# Substitutions in a minibinder against a prophage repressor

A phenylalanine on a helix of the target, a prophage repressor, offered a binder an aromatic ring to lie against, with acidic and basic side chains close by. The starting design was a helical minibinder of 67 residues.

Target sequence: MISTMKKRGDWLKERREELKALDKKRFSVRALAERVGITSAGVSHLENSNAMPALDLAFKLARELDRPIEWVLTGIGNYQQPGIPIIGTTLTGPNIEWLEKNGQGVNTLEFVDIRVPARRLYGLKVSNDASLPRYTEGEVLIADPDATPITGEEVVVITKNGDEPVIKVFASKRDNQVLLESADRKQRVIRDLDEIIVIHPIIFVAKYHTIKATI

Starting design: MISEFLIEYIKELSSFIKKLSGKERKLLRFFQKKVDNGEEFSDEEEIKLIRFLRFLEKIYIEEEEKQ

Predicted structure:
């Protein structure tokens, strides 16, 4: 078998064909071209060459292909998963490499079979831990790295020292400090923002039956 | 690094300058200067660039919906 170099358009074509398998009429070359405002020949050219789409076209493609803009522009990242990747547990916290690389080059074994377009959510599996009275082992806490915490929300917090529970309750932020409560609400702690690596709101809880293997 | 593939698009970002605040324009100029100088992006700078692109996408989509 002769190995050939991949072209820029390969990831766009593969994704359109993947969606076409689910909705043939909506994701034909012609149908996609119409929705993004170019010719069928234009879509074919992008898919079969190293041509770079203009940024406004790339934004439209990202919307229609249900993929982040940076993936549309680069083809880099593990965005073939159909749902929310599970990147850790409530004991270990999220895979920091995944967060730092925005999912690129870091494979996950499981995902939650729920799609939330245009948001880069991740999941933490609940471990058996009596300090988390609101959650049951096997549930998945879904966090949004791009959301701003509000008072009373449970949050994922990773600090530089790393030896404390990762699930806390956001109480307030003032100046360079954050006031947090333990998940059972029995303890309060103040942390300097300089100590915090991540603070991400938990926006919902997924049940065990939503978990699927990536393979 | 994802930033290697984004260099060509950094020039195009200037078309959004009217939609940016002073802080966002300063960040755009920072990215452009790094590209002009041939400087590599750190992992943190690459994350900032990706977040900036996602911000521009949000603005673009919101304006498309208004029309």
């Amino acid at each position: 078998m002769i190995s050939t170099m991949k072209k820029r358009g390969d990831w766009l074509k593969e994704r359109r064909e993947e969606l076409k398998a689910l909705d043939k009429k909506r994701f034909s070359v012609r149908a996609l071209a119409e929705r993004v405002g170019i010719t069928s020949a234009g879509v074919s050219h992008l898919e079969n060459s190293n041509a770079m789409p203009a940024l406004d076209l790339a934004f439209k493609l990202a919307r229609e292909l249900d993929r982040p803009i940076e993936w549309v522009l680069t083809g880099i990242g593990n965005y073939q998963q159909p749902g929310i990747p599970i990147i850790g547990t409530t004991l270990t916290g999220p895979n920091i490499e995944w967060l730092e690389k925005n999912g690129q080059g870091v494979n996950t074994l499981e995902f939650v079979d729920i799609r939330v377009p245009a948001r880069r959510l991740y999941g933490l599996k609940v471990s058996n831990d009596a300090s988390l009275p609101r959650y049951t082992e096997g549930e998945v806490l879904i966090a949004d790295p791009d959301a701003t915490p509000i008072t009373g929300e449970e949050v994922v917090v990773i600090t530089k020292n790393g030896d404390e529970p990762v699930i806390k309750v956001f109480a307030s932020k003032r100046d360079n400090q954050v006031l947090l409560e333990s998940a059972d609400r029995k303890q309060r702690v103040i942390r300097d923002l300089d100590e915090i690596i991540v603070i991400h709101p938990i926006i919902f809880v997924a049940k065990y039956h939503t978990i699927k293997a990536t393979i | 690094m994802i930033s290697e593939f984004l260099i060509e698009y950094i020039k195009e970002l200037s078309s959004f300058i009217k939609k940016l605040s002073g802080k966002e324009r300063k960040l755009l100029r920072f990215f452009q200067k790094k590209v002009d100088n041939g400087e590599e992006f750190s992992d943190e700078e690459e994350i900032k660039l990706i977040r900036f692109l996602r911000f521009l996408e949000k603005i673009y989509i919101e304006e498309e919906e208004k029309q």

The binder's first helix lay along the target's Met52, Leu55, Leu73 and Thr74, and its third ran past the target's Glu70 and that phenylalanine, Phe59. Every structure and binding outcome here was computed, and none was measured. A script chose the substitutions, and each mutant was built from and compared with the best design so far.

## 1. I50V+Y60E

The verdict on I50V+Y60E was that it strongly destabilized predicted binding. In the third helix, the binder's Ile50 had rested against target Glu70, and its Tyr60 against target Asp56, Phe59 and Lys60. The mutant could not be placed reliably. Losing the ring and putting an acid near the target's Asp56 may have hurt, but so may the shorter valine.

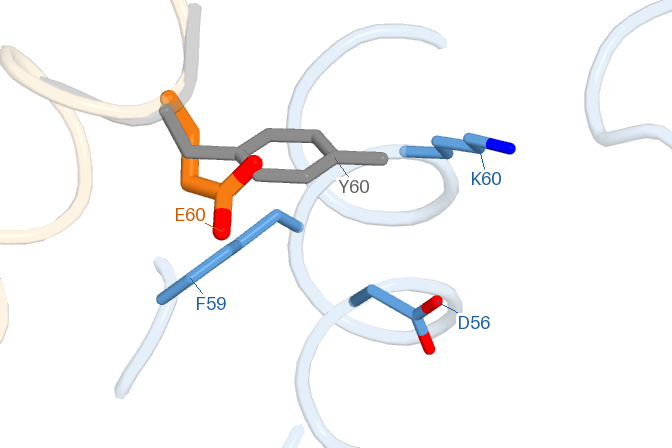
Y60E laid onto the earlier design's pose, with the old side chain gray, the new one orange and target Asp56, Phe59 and Lys60 blue. Here and below, any dashes link polar atoms that lie close in one sampled model; some don't hold up in repeat predictions, and the text doesn't count them.

## 2. E8M+F16M

E8M+F16M left the binder's modelled hold on the target much looser. In the first helix, binder Glu8 had touched target Met52, while binder Phe16 had covered target Leu55 and Phe59. No dependable complex emerged. Flexible methionine may have been a poor replacement for a rigid ring on this nonpolar patch, though the two substitutions were not separated.

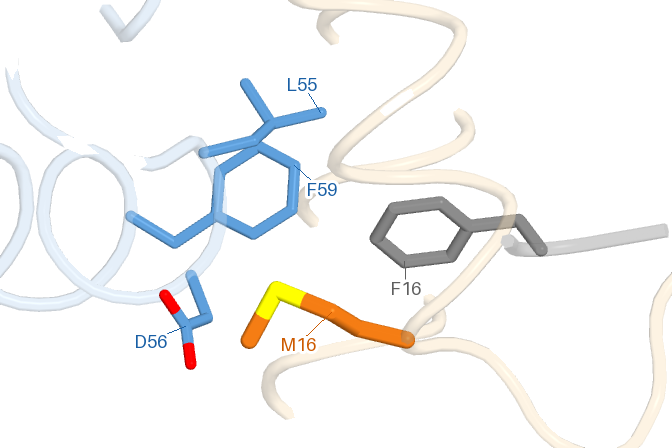
F16M laid onto the earlier design's pose, near target Leu55, Asp56 and Phe59.

## 3. Y9V+I47H

What Y9V+I47H did was reduce predicted binding. The binder's Tyr9, in the first helix, had nestled among target Met52, Leu55 and Leu73 and hydrogen-bonded to the backbone of target Pro53. Its Ile47, in the third, had met target Glu100. The mutant's placement was uncertain, but valine has neither tyrosine's reach nor its hydroxyl, which offered one possible explanation.

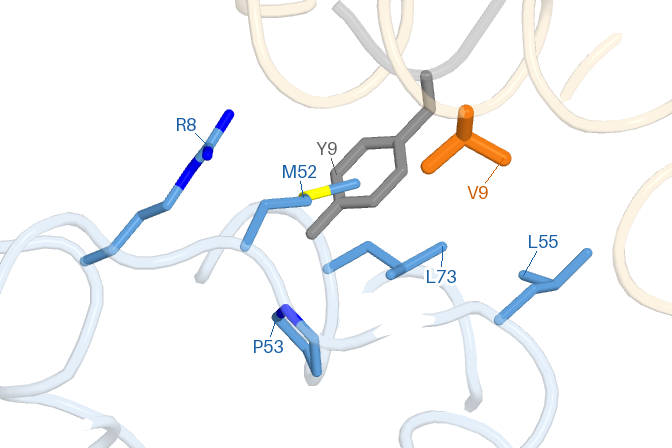
Y9V with target Arg8, Met52, Pro53, Leu55 and Leu73.

## 4. Y9M+I61D

When it came to Y9M+I61D, predicted binding got far worse. The binder again gave up Tyr9 and its hydrogen bond, while Ile61, which had only grazed target Arg63 from the third helix, became an acid. No trustworthy arrangement was found. Methionine is long and nonpolar, so these qualities alone may not have sufficed at position 9, although the aspartate could also have been responsible.

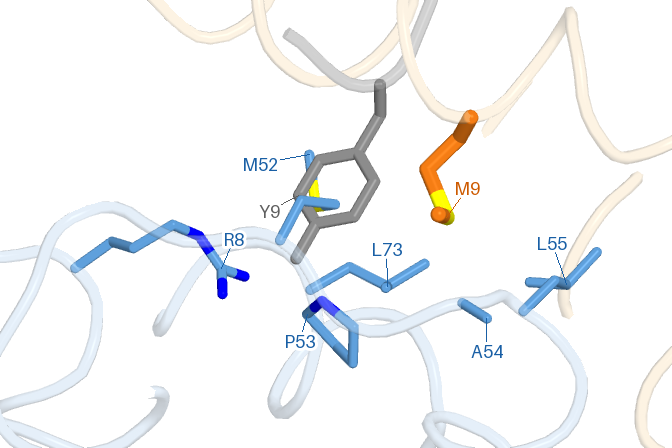
Y9M with target Arg8, Met52, Pro53, Ala54, Leu55 and Leu73.

## 5. R54K+I61V

R54K+I61V was examined, and computed binding was greatly diminished. The binder's Arg54, in the third helix, had formed a salt bridge with target Glu70 and a hydrogen bond to target Asn102, while lying against the like-charged target Arg120. The mutant had no reliable placement. Lysine kept the charge but perhaps could not reproduce arginine's hydrogen bonding. Shortening the binder's Ile61 near target Arg63 may also have counted.

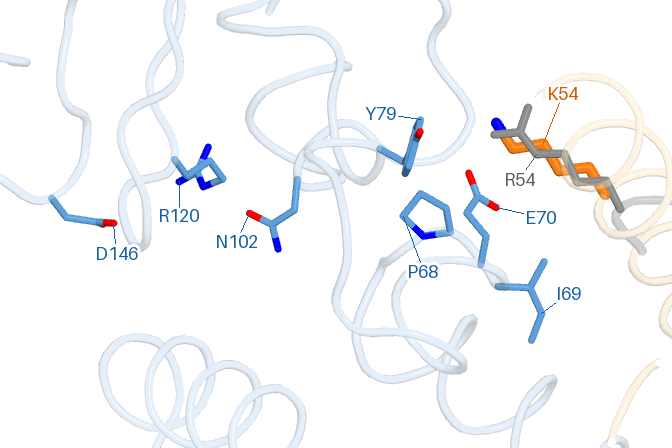
R54K with target residues including Glu70, Asn102 and Arg120.

## 6. F5N+L56W

F5N+L56W was judged strongly destabilizing for predicted binding. Binder Phe5, early in the first helix, had leaned on target Thr74, and binder Leu56, in the third, had brushed target Phe59. The complex could not be modelled with confidence. Tryptophan may have crowded the interface, or neutral asparagine may have offered nothing in return for the lost ring.

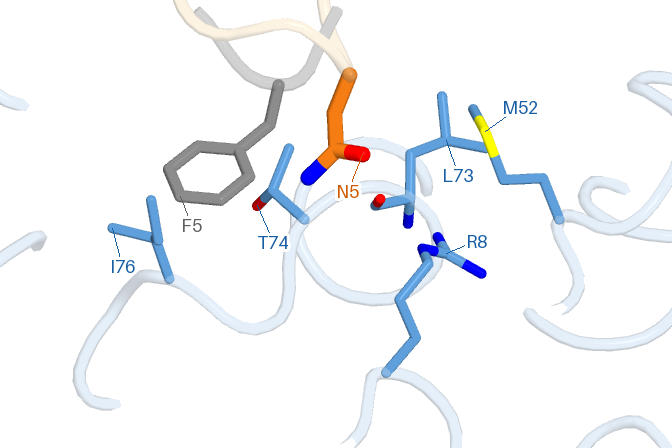
F5N laid onto the earlier design's pose, near target Arg8, Met52, Leu73, Thr74 and Ile76.

## 7. E12Q+I61L

E12Q+I61L made the modelled hold on the target tighter, and this mutant became the best design so far. In the binder's first helix, Gln12 kept glutamate's hydrogen bond to the backbone of target Leu55, though it no longer nestled against target Ala54 and Leu55. Binder Leu61 lay against target Phe59 and Arg63, where isoleucine had scarcely reached the arginine.

Elsewhere, binder Tyr9 gained a hydrogen bond to target Arg8, binder Leu56 settled onto target Phe59, and binder Arg54 lost its close like-charge approach to target Arg120. Better coverage of the target's ring and removal of a charge beside a nonpolar patch were both plausible benefits.

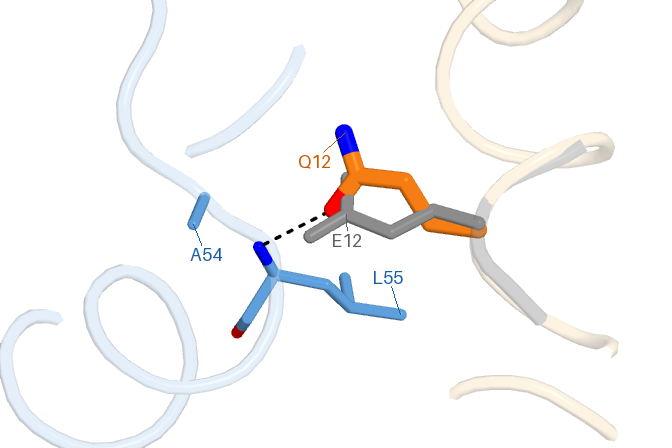
E12Q beside target Ala54 and Leu55, with the old binder laid onto the new pose.

## 8. Y60F+E65D

Y60F+E65D boosted predicted binding, and both substitutions were carried forward. The binder's Phe60 met target Asp56, Phe59 and Lys60 just as tyrosine had, suggesting that the hydroxyl was dispensable. Near the end of the third helix, binder Glu65 had made no lasting contact, whereas Asp65 formed a salt bridge with target Arg63. That bridge may explain the gain, but neither substitution was tested alone.

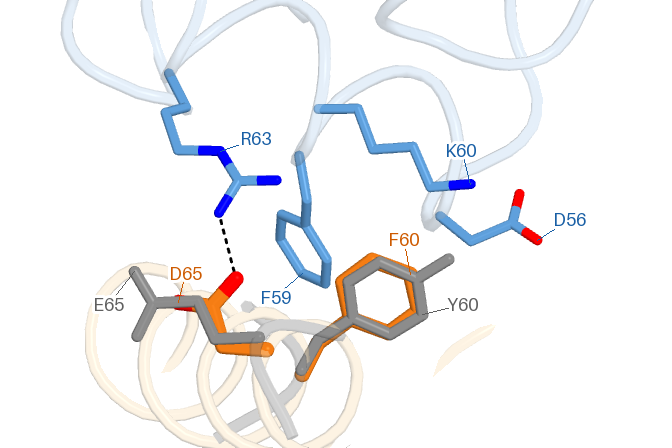
Y60F and E65D with target Asp56, Phe59, Lys60 and Arg63.

## 9. F5D

With F5D, computed binding got better, and the substitution was kept. The binder's Phe5 had by then been resting on target Thr74 and Ile76. Asp5 instead formed a salt bridge with target Arg8 and touched target Met52, and the binder sat somewhat differently. Charge pairing apparently outweighed the lost ring contacts. The neutral asparagine in mutant 6 could not have made such a bridge, although L56W clouded that comparison.

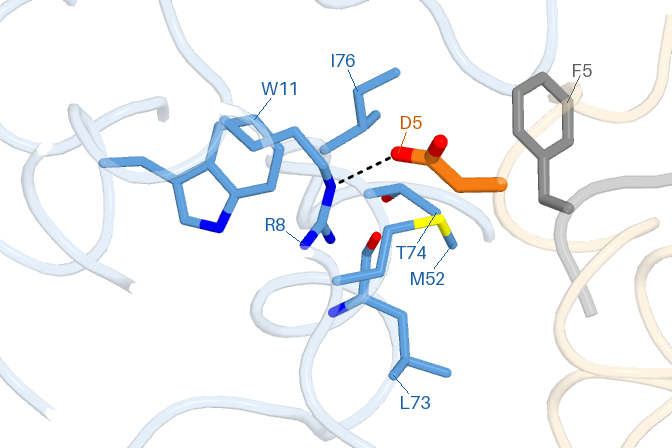
F5D with target Arg8, Trp11, Met52, Leu73, Thr74 and Ile76.

## 10. E64R

E64R was examined on its own, and it sharply diminished predicted binding. The binder's Glu64, late in the third helix, had lain against target Lys60 and formed a salt bridge with it. The mutant had no credible placement. Reversing the charge probably replaced attraction with repulsion near the target's Lys60 and Arg63.

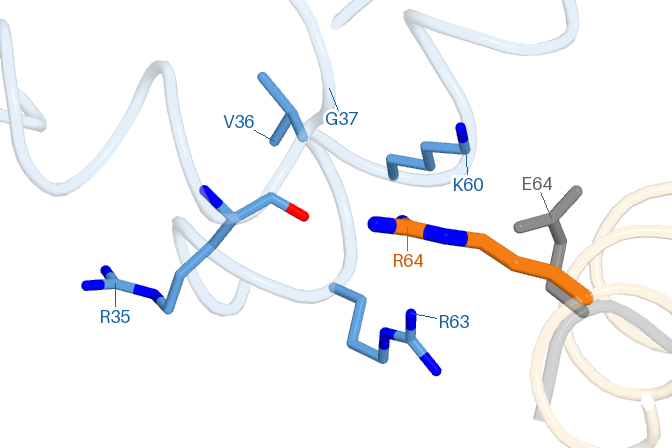
E64R laid onto the earlier design's pose, near target residues including Lys60 and Arg63.

## 11. F60N+E64H

The verdict on F60N+E64H was a large destabilization of modelled binding. The binder lost both the ring that had met target Asp56, Phe59 and Lys60 and the acid that had paired with that lysine. Its position on the target became uncertain. Either loss could have sufficed, as mutants 1 and 10 hinted.

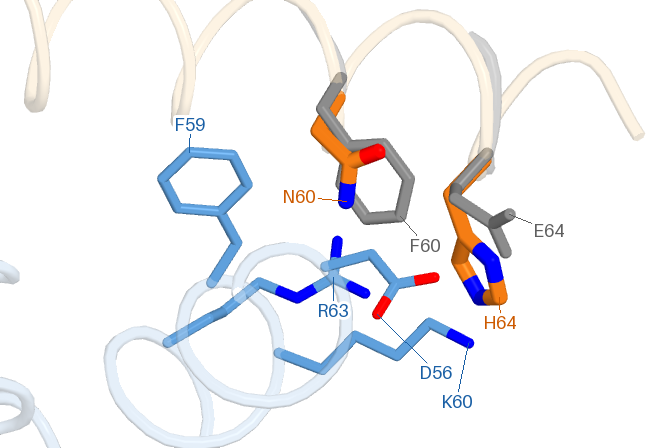
F60N and E64H laid onto the earlier design's pose, near target Asp56, Phe59, Lys60 and Arg63.

## 12. R51Q

R51Q left the predicted hold about as it was, and the best design so far stood. The binder's Arg51, in the third helix, had only skimmed target Gln80, and glutamine made no persistent contact. There was apparently little to lose here.

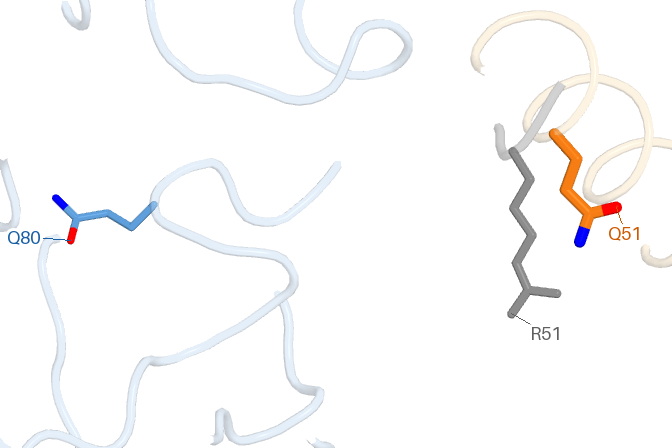
R51Q with target Gln80.

## 13. D43E+E57G

What D43E+E57G did was leave computed binding roughly unchanged, so it was not adopted. In the third helix, binder Asp43 had touched target Pro117, a contact that glutamate did not maintain. Binder Glu57 had lain against target Phe59 and Ile69, while glycine only brushed the ring, and the binder moved. The contacts did not explain why these losses were tolerated.

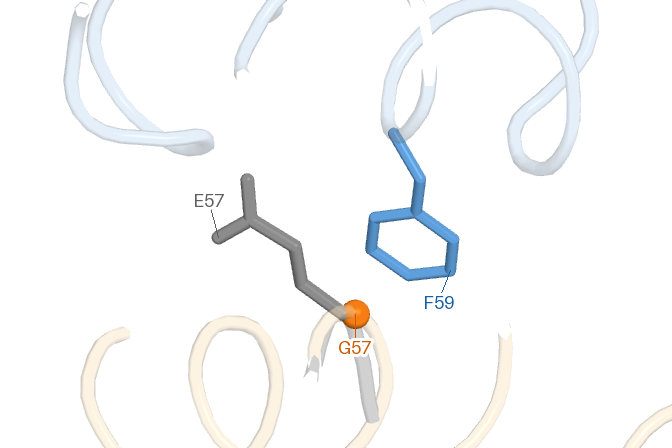
E57G beside target Phe59, with the old binder laid onto the new pose.

## 14. F55V

When it came to F55V, predicted binding got worse. Neither residue at the binder's position 55 made a consistent contact with the target, so the interface gave no explanation. Valine suits helices poorly and is much smaller, and it may have unsettled the third helix or the binder's own packing.

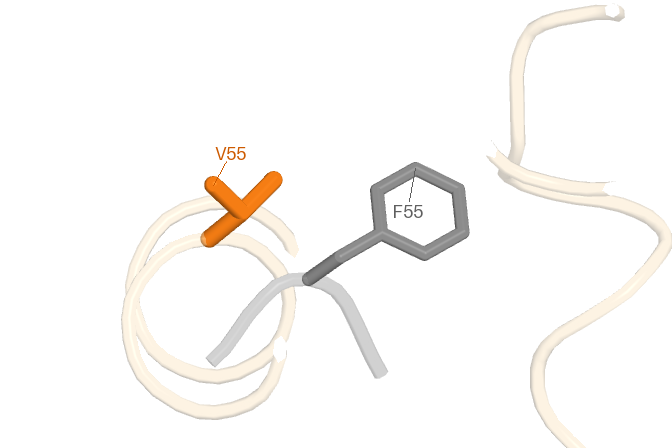
F55V, with no target residue close enough to be drawn.

## 15. E57R

E57R was examined next, and modelled binding was diminished. The binder's Arg57 still touched target Phe59, exchanged target Ile69 for Ala62, and hydrogen-bonded to the backbone of target Arg67. Meanwhile, binder Glu64 lost its salt bridge with target Lys60. Since glycine had been tolerated in mutant 13, the cost probably came from introducing a long cation near the target's basic residues more than from removing glutamate.

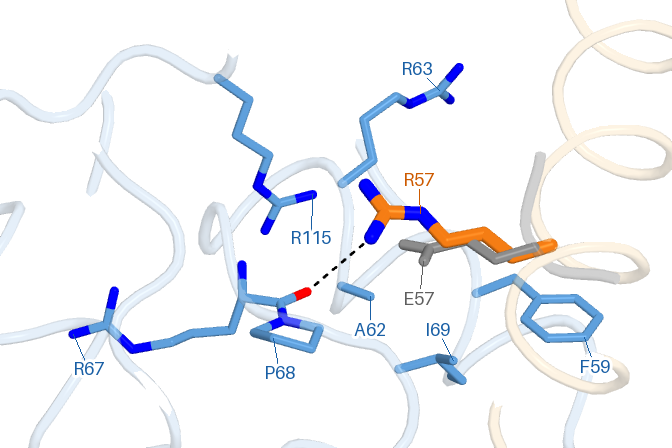
E57R with target residues including Phe59, Ala62, Arg67 and Ile69.

## 16. S3N+E46H

S3N+E46H was judged about neutral for predicted binding and was not kept. In the binder's opening loop, Asn3 rested on target Thr74, which serine had only grazed. In its third helix, His46 gave up glutamate's faint contact with target Pro117 and Ala118. The binder's placement changed, and these peripheral effects were either small or offset each other.

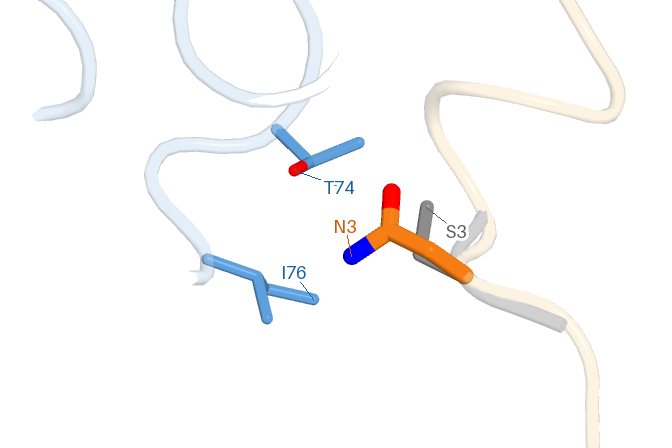
S3N near target Thr74 and Ile76, with the old binder laid onto the new pose.

## 17. R51E

R51E left the computed hold much as it was and was not carried forward. The binder's Glu51 lost arginine's light touch on target Gln80 and found no stable partner. Together with R51Q, this suggested that charge mattered little at this position.

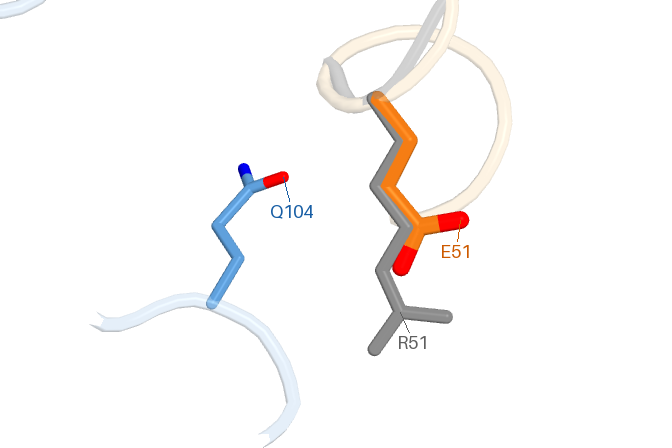
R51E near target Gln104, with the old binder laid onto the new pose.

## 18. D5E+L61F

D5E+L61F reduced predicted binding. The binder's Glu5 still touched target Met52 but lacked aspartate's salt bridge with target Arg8. Binder Phe61 met target Phe59, Lys60 and Arg63, as leucine had.

The binder also repositioned. Its Phe16 left target Leu55, its Glu57 left target Ile69, and its Glu64 lay less snugly against target Lys60 while gaining a salt bridge with target Arg63. The longer acid may have fitted poorly, or the larger ring may have displaced the binder.

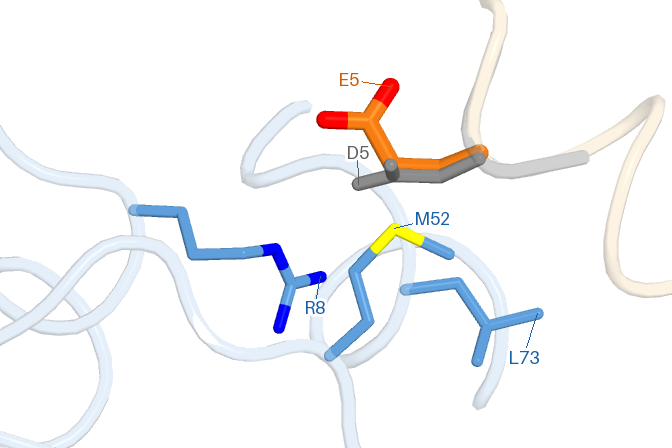
D5E near target Arg8, Met52 and Leu73, with the old binder laid onto the new pose.

## What the predictions favored

The best design overall was mutant 9, carrying F5D+E12Q+Y60F+I61L+E65D. Its predicted binding was far better than the starting design's, and its interface was modelled with confidence.

Final design: MISEDLIEYIKQLSSFIKKLSGKERKLLRFFQKKVDNGEEFSDEEEIKLIRFLRFLEKIFLEEEDKQ

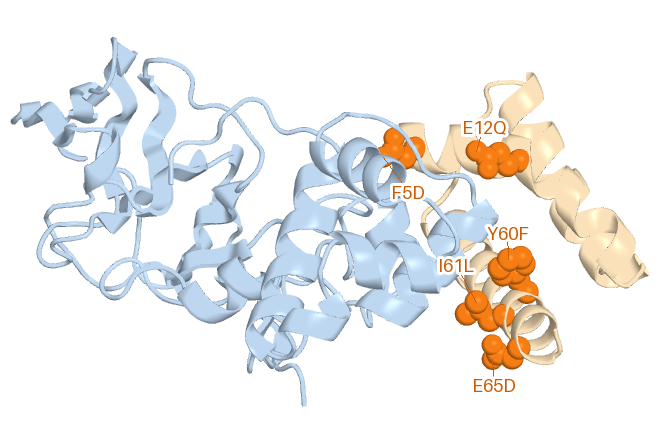
The whole final complex, with the target pale blue, the binder pale orange and the side chains that differ from the start as orange spheres.

The predictions favored nonpolar cover for the target's Leu55 and Phe59, supplied by the binder's Phe16, Leu53, Leu56, Phe60 and Leu61. They also favored binder Tyr9 among target Met52, Leu55 and Leu73, with Tyr9 and Gln12 hydrogen-bonding to the target's backbone. Around this center they favored complementary charges: binder Asp5 with target Arg8, binder Arg54 with target Glu70, binder Glu64 with target Lys60, and binder Asp65 with target Arg63. Of these preferences, only Asp5 and Glu64 were supported by single substitutions, and the rest came from paired substitutions or contacts alone.

The binder's position 51 was tolerant. The predictions argued against arginine at its positions 57 and 64 and valine at 55. Less certainly, they argued against removing its aromatic rings at 9, 16 and 60, adding bulk at 56, or departing from Asp5, Arg54 and Leu61, even for chemically similar side chains.